Biochemist: The target is the VHS domain of LAS seventeen-binding protein 5 from Saccharomyces cerevisiae.

Its sequence is: TIFRIVSSRDYTLEVELAPLIQLIKADHNDYNYTVNQEEAARALRKKIKYGNRLQQSRTLDLLDLFISQGVKFTVMYNDDKLLQRLRGMATNSENSGSGEKYEPRIIKKCAAYAISWLNYITQNNLENARAYSGLYQLGQTVKQRYS

The starting minibinder is: DLRREAERVRRRLERSSPPDRFREYARLKREFLNKHVAMSDEFEEQLEELAEMLVAIDQKFEEFERRAAAERGED

The two are predicted to dock like this:
């Protein structure tokens, strides 16, 4: 599903976001909720690492919409590999999975989102919420890189 | 400038109808960000302001969602 959304010729994220969130939530079944978040994080980080520019851009948009809609995907947002890929992209300190540098537009987009997520966390007093600890650190690292 | 363009996005959201507002929010936010990352020789200087404007757009959308929920709850 994430692969289809970020790979489609037509940009359908706005229509498919709510069904995707409900699918991940799995009617609040805790086991499936955790597994679905892990699978989503894996799909997201693979598209960050190996996607083309369009897929990378759409993947960042999707992640931003999860966060900006206030969904507390604790397992997804704290996936170490996802956070590592986002940090490497946003700080221009790592190359893609093909070994090539990420395009400047994508680096800039990732950095802007990372800092915007930090701002969201601080403005809503979420600094101590477990769901956002990884994103908080990510935003601080990116902000320091560009200060 | 960046603040002025972000304000135009927020005004466009204010004029959008409630059924379409999420789609407009997502589209306008995406287009705003994509435009400014493509153009910026001054990106590092504007990065923090850009991030602030993204949150301002989110806050405007959330304001309308709160109003809509309150109106439903009154009935």
């Amino acid at each position: 599903t994430i692969f289809r959304i970020v790979s489609s010729r037509d940009y359908t994220l706005e229509v498919e976001l709510a069904p995707l969130i409900q699918l991940i939530k799995a009617d609040h079944n805790d086991y499936n909720y955790t597994v679905n978040q892990e699978e989503a994080a894996r799909a997201l980080r693979k598209k960050i690492k190996y996607g083309n520019r369009l897929q990378q851009s759409r993947t960042l948009d999707l992640l931003d919409l999860f966060i900006s809609q206030g969904v507390k995907f604790t397992v997804m947002y704290n996936d170490d590999k996802l956070l590592q890929r986002l940090r490497g992209m946003a700080t221009n300190s790592e190359n893609s999975g093909s070994g090539e540098k990420y395009e400047p537009r994508i680096i800039k987009k990732c950095a802007a989102y990372a800092i915007s997520w930090l701002n969201y966390i601080t403005q809503n007093n979420l600094e101590n919420a477990r769901a956002y600890s990884g994103l908080y650190q990510l935003g601080q690292t990116v902000k320091q890189r560009y200060s | 400038d960046l603040r002025r363009e972000a304000e135009r996005v927020r005004r466009r959201l204010e004029r959008s109808s409630p059924p379409d507002r999420f789609r407009e929010y997502a589209r306008l936010k995406r287009e705003f960000l994509n435009k400014h990352v493509a153009m910026s020789d001054e990106f590092e200087e504007q990065l923090e302001e850009l991030a602030e404007m993204l949150v301002a757009i989110d806050q405007k959308f959330e304001e309308f969602e709160r109003r809509a929920a309150a109106e439903r709850g009154e009935d």

All structures and binding effects here are predicted from computer models, not measured.

The first mutant carries V37I, M39S and F61Y. In the binder, Val37 on helix 2 rests against target Arg105, Lys108 and Lys109, loop residue Met39 has no lasting contact, and Phe61 on helix 3 grazes target Gln69. How would you characterise the effect?

Structural biologist: Favourable: predicted binding improves, and this becomes the working design. Ile37 keeps the same partners, Ser39 stays free, and Tyr61 settles against target Gln69. The slightly larger side chains at 37 and 61 may fit more snugly, but no single change can be credited.

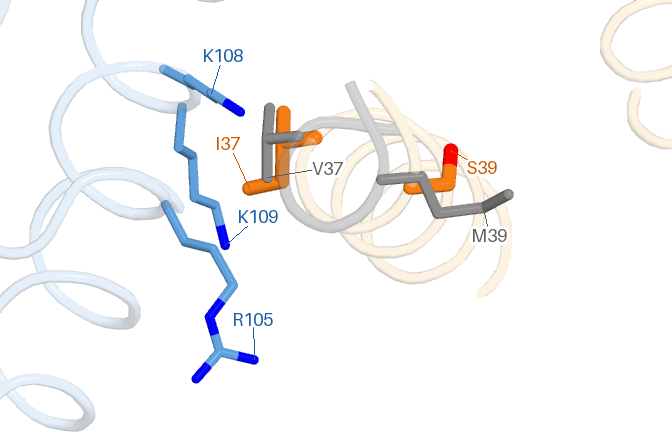
V37I and M39S with target Arg105, Lys108 and Lys109, showing old side chains in gray, new ones in orange and target residues in blue. The close-ups each come from a single predicted structure, whose polar contacts are dashed; the text follows the consensus of the predictions, so the two can differ.

Biochemist: How would A26V, S40D, L47A and E62Q alter the interaction? Ala26 on helix 2 touches target Leu65. On helix 3, Ser40 makes a backbone hydrogen bond with target Lys108, Leu47 covers target Ala111, Ala112, Ile115 and Tyr146, and Glu62 skims target Ser68 and Tyr120.

Structural biologist: They are predicted to strengthen it slightly, and all carry forward. Asp40 forms a salt bridge with target Lys108, Val26 adds target Glu14, and Gln62 remains peripheral. Ala47 retains only target Tyr146, so the new charge pair may offset some lost packing.

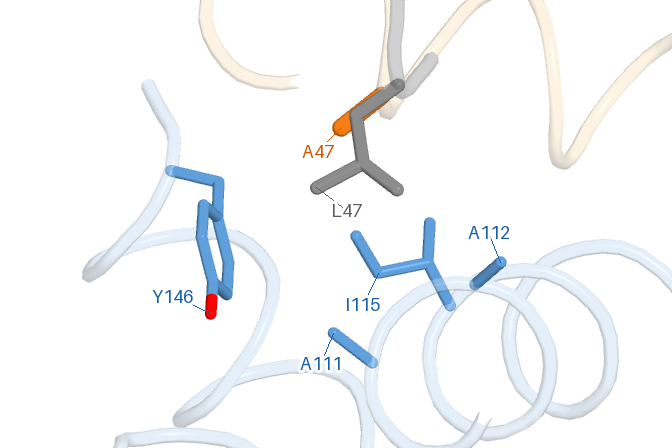
L47A with target Ala111, Ala112, Ile115 and Tyr146.

Biochemist: Are Y25L, K60Y and R72E a help, a hindrance or neither? Tyr25 on helix 2 hydrogen-bonds to target Ser68, while Lys60 and Arg72 on helix 3 have no regular target partner.

Structural biologist: A help, by prediction, so this mutant becomes the working design. Leu25 only brushes target Gln69, and Tyr60 and Glu72 stay uninvolved. Binder Phe22 trades target Glu14 for Ala18, Leu65 and Gln69, which may suit its ring better, but the changed residues' own contacts don't explain the gain.

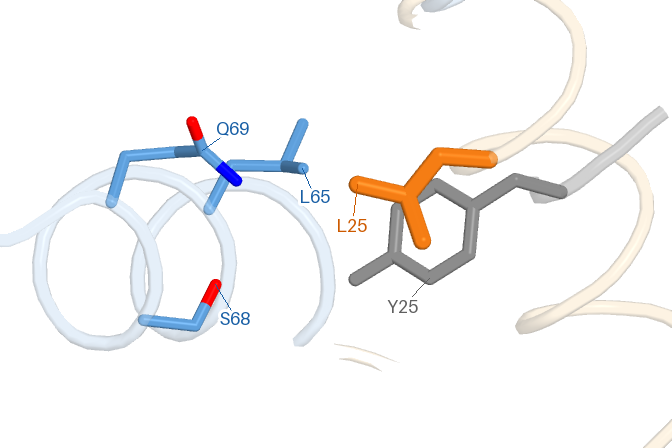
Y25L with target Leu65, Ser68 and Gln69.

Biochemist: What is the effect of E44D, Y61F and Q62E, all on helix 3? Glu44 pairs with target Arg145 and leans on target Tyr146, Tyr61 grazes target Gln22, Lys25 and Gln69, and Gln62 hydrogen-bonds to that same glutamine 69.

Structural biologist: Neutral: modelled binding is essentially unaltered, and the working design stays. Asp44 keeps both partners, Phe61 remains marginal, and Glu62 pairs with target Lys25. A shorter acid seems sufficient at 44, while 62 exchanges one polar contact for another.

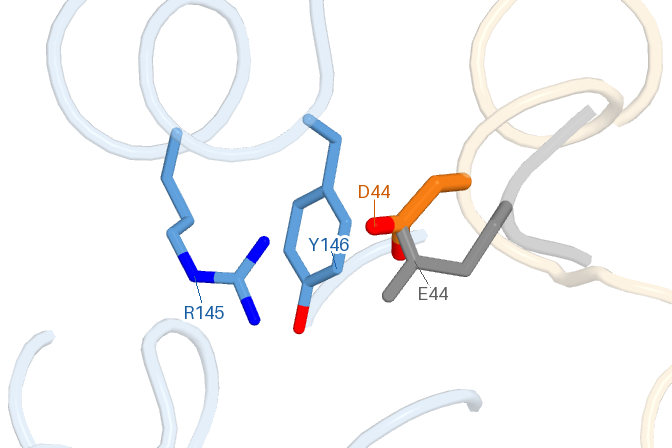
E44D with target Arg145 and Tyr146.

Biochemist: What would F22T, V26L, I37W and Q59L do to the interaction? On helix 2, Phe22 and Val26 share target Leu65, and Ile37 lies along target Arg105, Lys108 and Lys109. Gln59 on helix 3 hydrogen-bonds to target Gln123.

Structural biologist: They are expected to weaken it greatly and are dropped. The binder has no reliable placement, so new contacts are unknown. Losing the ring at 22 or crowding position 37 could each contribute.

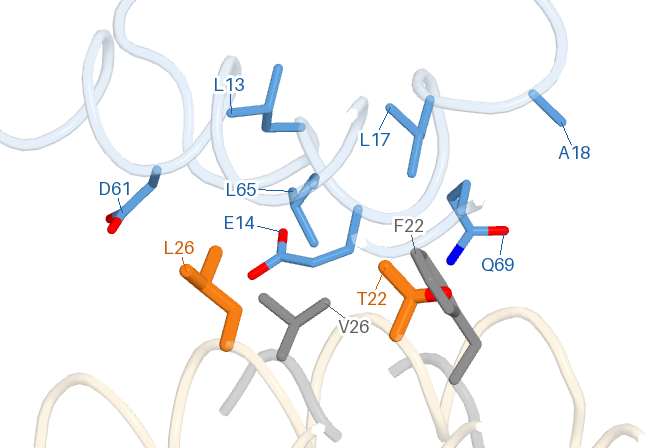
F22T and V26L with target residues including Glu14, Ala18, Leu65 and Gln69.

Biochemist: Your verdict on I37D, F43I, V55N and Y61H? Ile37 sits on that basic target patch. On helix 3, Phe43 contacts target Lys108, Ala111, Ala112 and Tyr146, Val55 meets target Ser116 and Asn119, and Tyr61 skims the rim.

Structural biologist: A major predicted hindrance, so none is kept. No dependable complex emerges. An acid might seem suited to a basic patch, but lysine and arginine also have long hydrocarbon stems, which isoleucine probably covers better. Removing the ring at 43 may cost packing too.

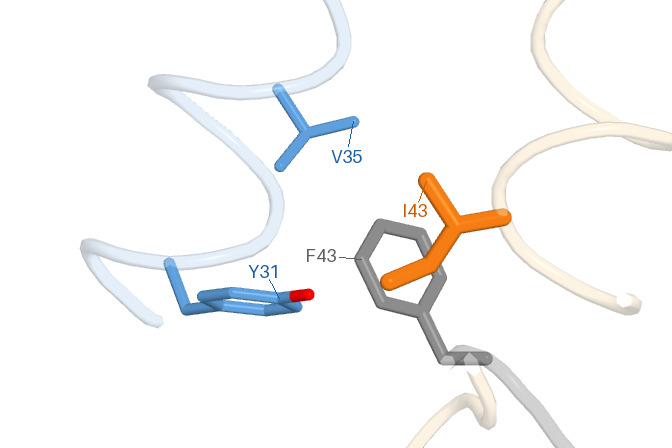
F43I with target Tyr31 and Val35, the old binder laid onto the new pose.

Biochemist: How do you rate I37E, E44F and A51L? Ile37 touches the basic patch, Glu44 pairs with target Arg145, and Ala51 on helix 3 nestles against target Ile115 and Ser116.

Structural biologist: Strongly unfavourable: computed binding suffers, and the working design stands. The binder's position is uncertain. Phenylalanine cannot keep the salt bridge, leucine may overfill position 51, and glutamate puts charge at a packing site, though these costs can't be separated.

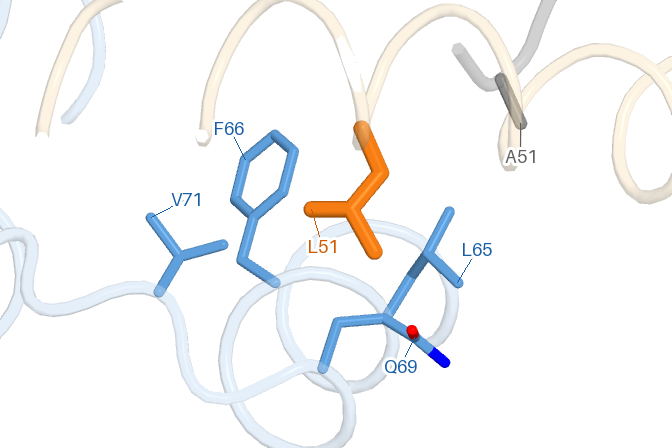
A51L with target Leu65, Phe66, Gln69 and Val71, the old binder overlaid on the new pose.

Biochemist: How would N34D, D40A, E44D and E48P affect the interaction? Asn34 on helix 2 makes a backbone hydrogen bond with target Arg105. Asp40 and Glu44 pair with target Lys108 and Arg145 respectively, and Glu48 on helix 3 touches target Lys143.

Structural biologist: They likely wouldn't shift predicted binding, and aren't adopted. Ala40 and Asp44 lack those salt bridges, while Asp34 gains one with target Lys109, perhaps compensating. Pro48 just reaches target Asn119 and appears tolerated, although proline usually strains a helix.

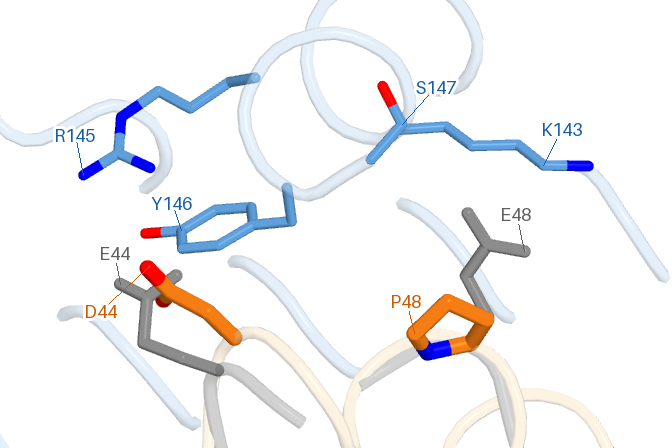
E44D and E48P with target Lys143, Arg145, Tyr146 and Ser147.

Biochemist: Do F22W, V55A and E65M help, hinder or neither? Phe22 lies against target Ala18, Leu65 and Gln69, Val55 against target Ser116 and Asn119, and Glu65 on helix 3 has no lasting contact.

Structural biologist: Neither, really, in the predictions, so they are left out. Trp22 covers target Glu14, Val15, Leu17 and Leu65, Ala55 retains target Asn119, and Met65 stays free. Another aromatic ring can apparently serve at 22, at least in this combination.

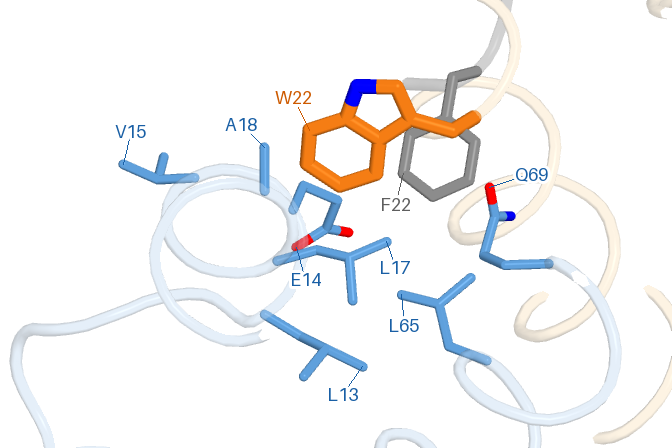
F22W with target residues including Glu14, Val15, Leu17 and Leu65.

Biochemist: How would you describe F22W combined with N34D and Y61W? Phe22 occupies the site around target Leu65, Asn34 bonds with target Arg105, and Tyr61 lightly meets target Gln22, Lys25 and Gln69.

Structural biologist: Very unfavourable: predicted binding falls sharply, and the mutant is set aside. Both tryptophans press on target Gln69 and Asp34 pairs with target Lys109, but binder Ile37, Ala38 and Asp40 lose their polar links to target Lys108. F22W and N34D each appear in neutral mutants, which points to the bulk of Trp61 or to the combination.

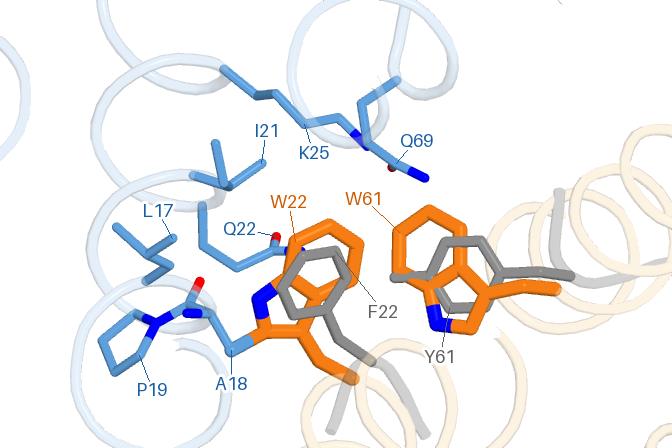
F22W and Y61W with target residues including Ala18, Ile21, Lys25 and Gln69.

Biochemist: What would L25Y, E44D and Q62E do to binding? Leu25 grazes target Gln69, Glu44 engages target Arg145 and Tyr146, and Gln62 hydrogen-bonds to target Gln69.

Structural biologist: They are predicted to leave it much the same, so the working design holds. Tyr25 regains its hydrogen bond to target Ser68, Asp44 keeps both partners, and Glu62 hardly makes contact. Binder Phe22 slips from its site toward target Glu14, possibly cancelling any gain.

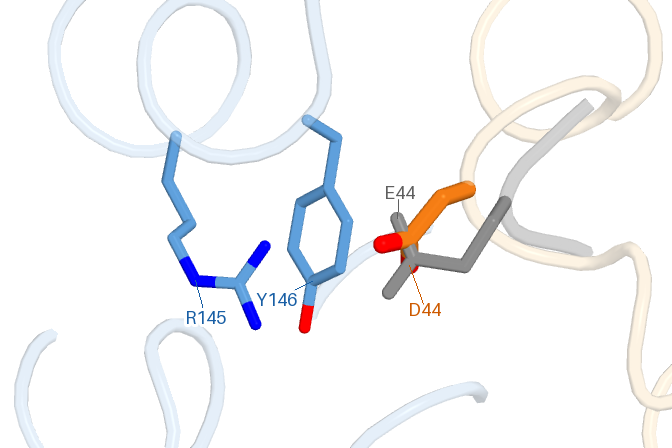
E44D with the target's Arg145 and Tyr146.

Biochemist: Help, hindrance or neither for L25Y, E48P and Q59R? Leu25 skims target Gln69, Glu48 rests on target Lys143, and Gln59 bonds to target Gln123.

Structural biologist: Neither, as modelled, and nothing carries forward. Tyr25 again bonds to target Ser68, Pro48 makes only glancing contacts, and Arg59 preserves the bond to target Gln123. Either hydrogen-bond donor seems adequate at 59, and leucine shows no clear advantage over tyrosine at 25.

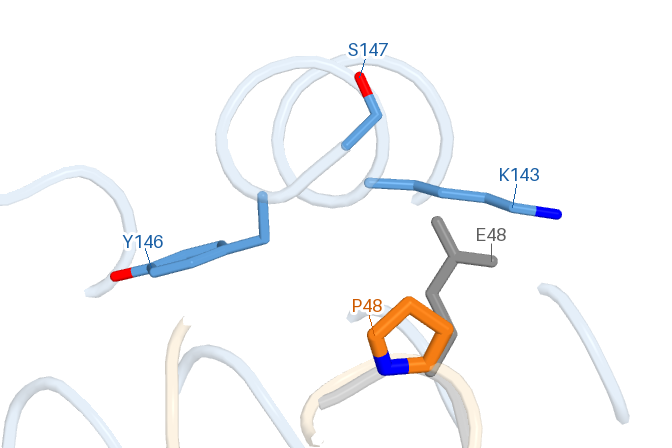
E48P with target Lys143, Tyr146 and Ser147.

Biochemist: What effect do F22R, N34D and D58H have? Phe22 covers target Ala18, Leu65 and Gln69, Asn34 bonds with target Arg105, and Asp58 on helix 3 sits near another acid, target Asp64.

Structural biologist: A very unfavourable one: predicted binding suffers badly, so they are discarded. Arg22 touches target Leu17 and Gln69, Asp34 scarcely reaches target Arg105, and His58 meets target Ile67, Ser68 and Tyr120. Losing aromatic packing at 22, along with the salt bridge from binder Asp40 to target Lys108, may outweigh any relief of repulsion.

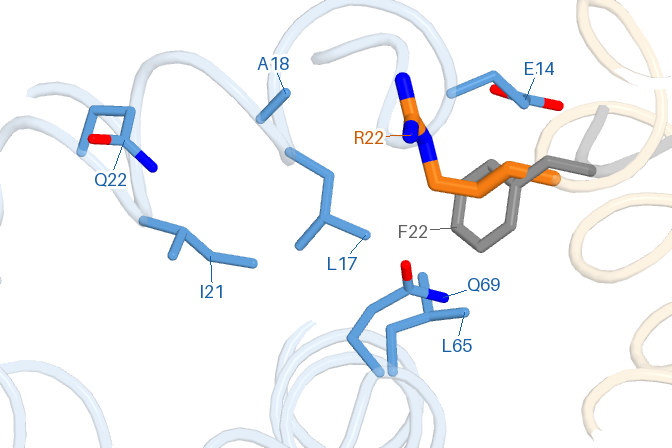
F22R with target residues including Leu17, Ala18, Leu65 and Gln69.

Biochemist: How would K29H, I37W and V55L alter the interaction? Lys29 on helix 2 forms a salt bridge with target Asp64, Ile37 lies on the basic patch, and Val55 touches target Ser116 and Asn119.

Structural biologist: They would greatly weaken it, by prediction, and aren't kept. There is no trustworthy arrangement to inspect. Mostly uncharged histidine probably forfeits the salt bridge, and both Trp37 mutants fare poorly, suggesting limited room there without proving it.

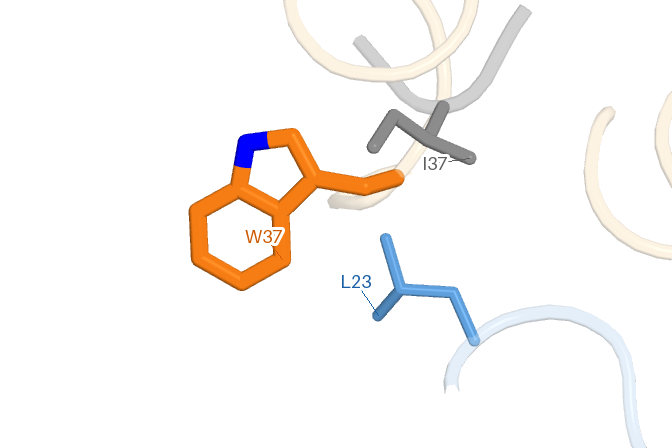
I37W with target Leu23, the old binder superimposed on the new pose.

Biochemist: Your verdict on S39Y, F43D and V55S? Ser39 brushes target Lys108, Phe43 sits among target Lys108, Ala111, Ala112 and Tyr146, and Val55 meets target Ser116 and Asn119.

Structural biologist: A large hindrance to computed binding, so the working design remains. Neither Tyr39 nor Asp43 holds a target contact, while Ser55 hydrogen-bonds to target Asn119. Replacing a ring with a charge on a largely nonpolar surface is the likeliest cause, particularly as a small residue at 55 is tolerated in another mutant.

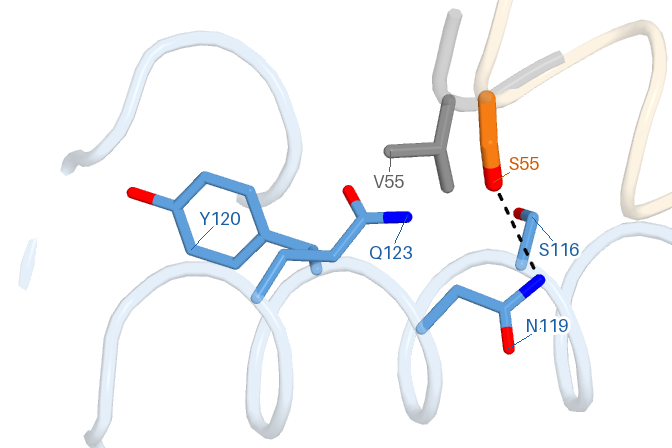
V55S with target Ser116, Asn119, Tyr120 and Gln123.

Biochemist: How would you characterise R12A, Y61F and D75S? Arg12 on helix 1 and the terminal Asp75 have no persistent target contacts, and Tyr61 grazes target Gln22, Lys25 and Gln69.

Structural biologist: Neutral: expected binding hardly moves, and they aren't taken up. Ala12 and Ser75 stay off the interface, and Phe61 skims target Gln69. The hydroxyl at 61 appears to matter little here.

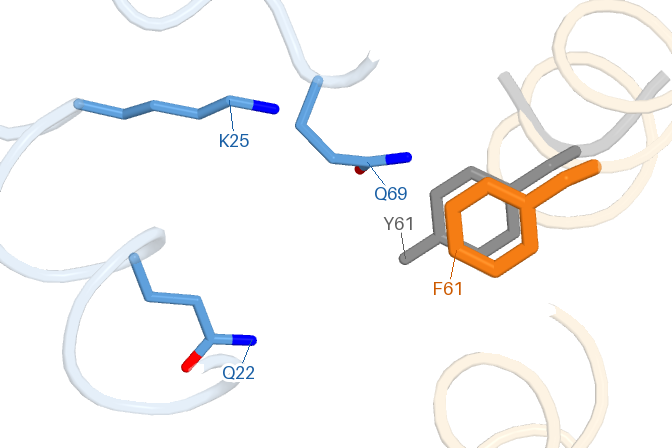
Y61F with target Gln22, Lys25 and Gln69.

Biochemist: What would F22N, K29E, I37E and E44F do to the interaction? Phe22 lies by target Leu65 and Ile37 on the basic patch, while Lys29 and Glu44 pair with target Asp64 and Arg145 respectively.

Structural biologist: They are predicted to weaken it severely and are dropped. The models settle on no convincing placement. Plausibly, two packing sites suffer while both salt bridges disappear, and Glu29 would repel target Asp64.

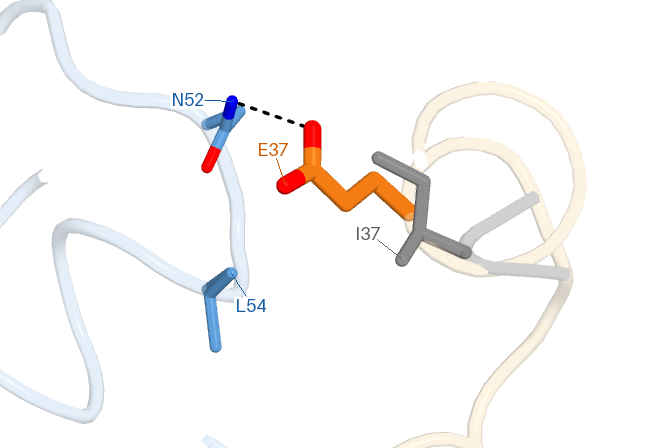
I37E with target Asn52 and Leu54, the old binder laid over the new pose.

Biochemist: Which design ranks best overall?

Structural biologist: The third mutant, which accumulates Y25L, A26V, V37I, M39S, S40D, L47A, K60Y, F61Y, E62Q and R72E. Its predicted binding is far better than the start's, and its interface is modelled with confidence.

Its sequence is: DLRREAERVRRRLERSSPPDRFRELVRLKREFLNKHIASDDEFEEQAEELAEMLVAIDQYYQEFERRAAAEEGED

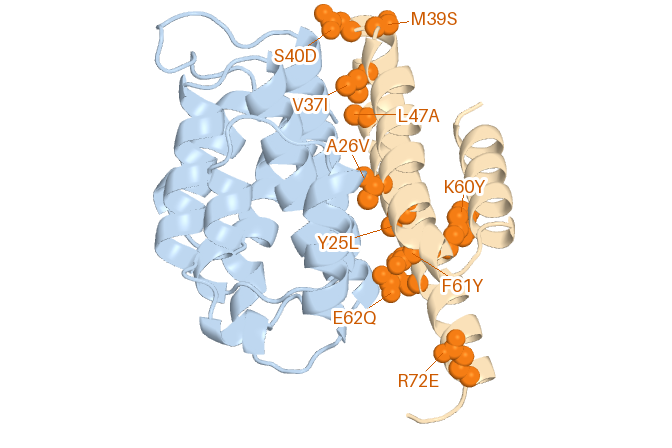
The whole final complex, with the target pale blue, the binder pale orange and side chains that differ from the start as orange spheres.

Biochemist: What does this target want from a binder?

Structural biologist: The predictions favour nonpolar packing from helices 2 and 3. That means an aromatic ring at 22 by target Leu65, a medium-sized branched residue at 37 along target Arg105, Lys108 and Lys109, and phenylalanine at 43 over target Ala111, Ala112 and Tyr146. Binder Val26, Ala51 and Val55 extend that surface, as do Leu33 and Leu54, which are never varied.

Complementary charges border it: binder Lys29, Arg30, Asp40 and Glu44 meet target Asp64, Glu14, Lys108 and Arg145 respectively, although one neutral mutant does without the last two pairs. Binder positions 25, 48, 59 and 62 accept alternatives.

The predictions argue against acids or tryptophan at 37, nonaromatic residues at 22 or 43, replacing Lys29, and possibly extra bulk at 51 or 61. Because every mutant combines changes, each of these preferences remains an inference.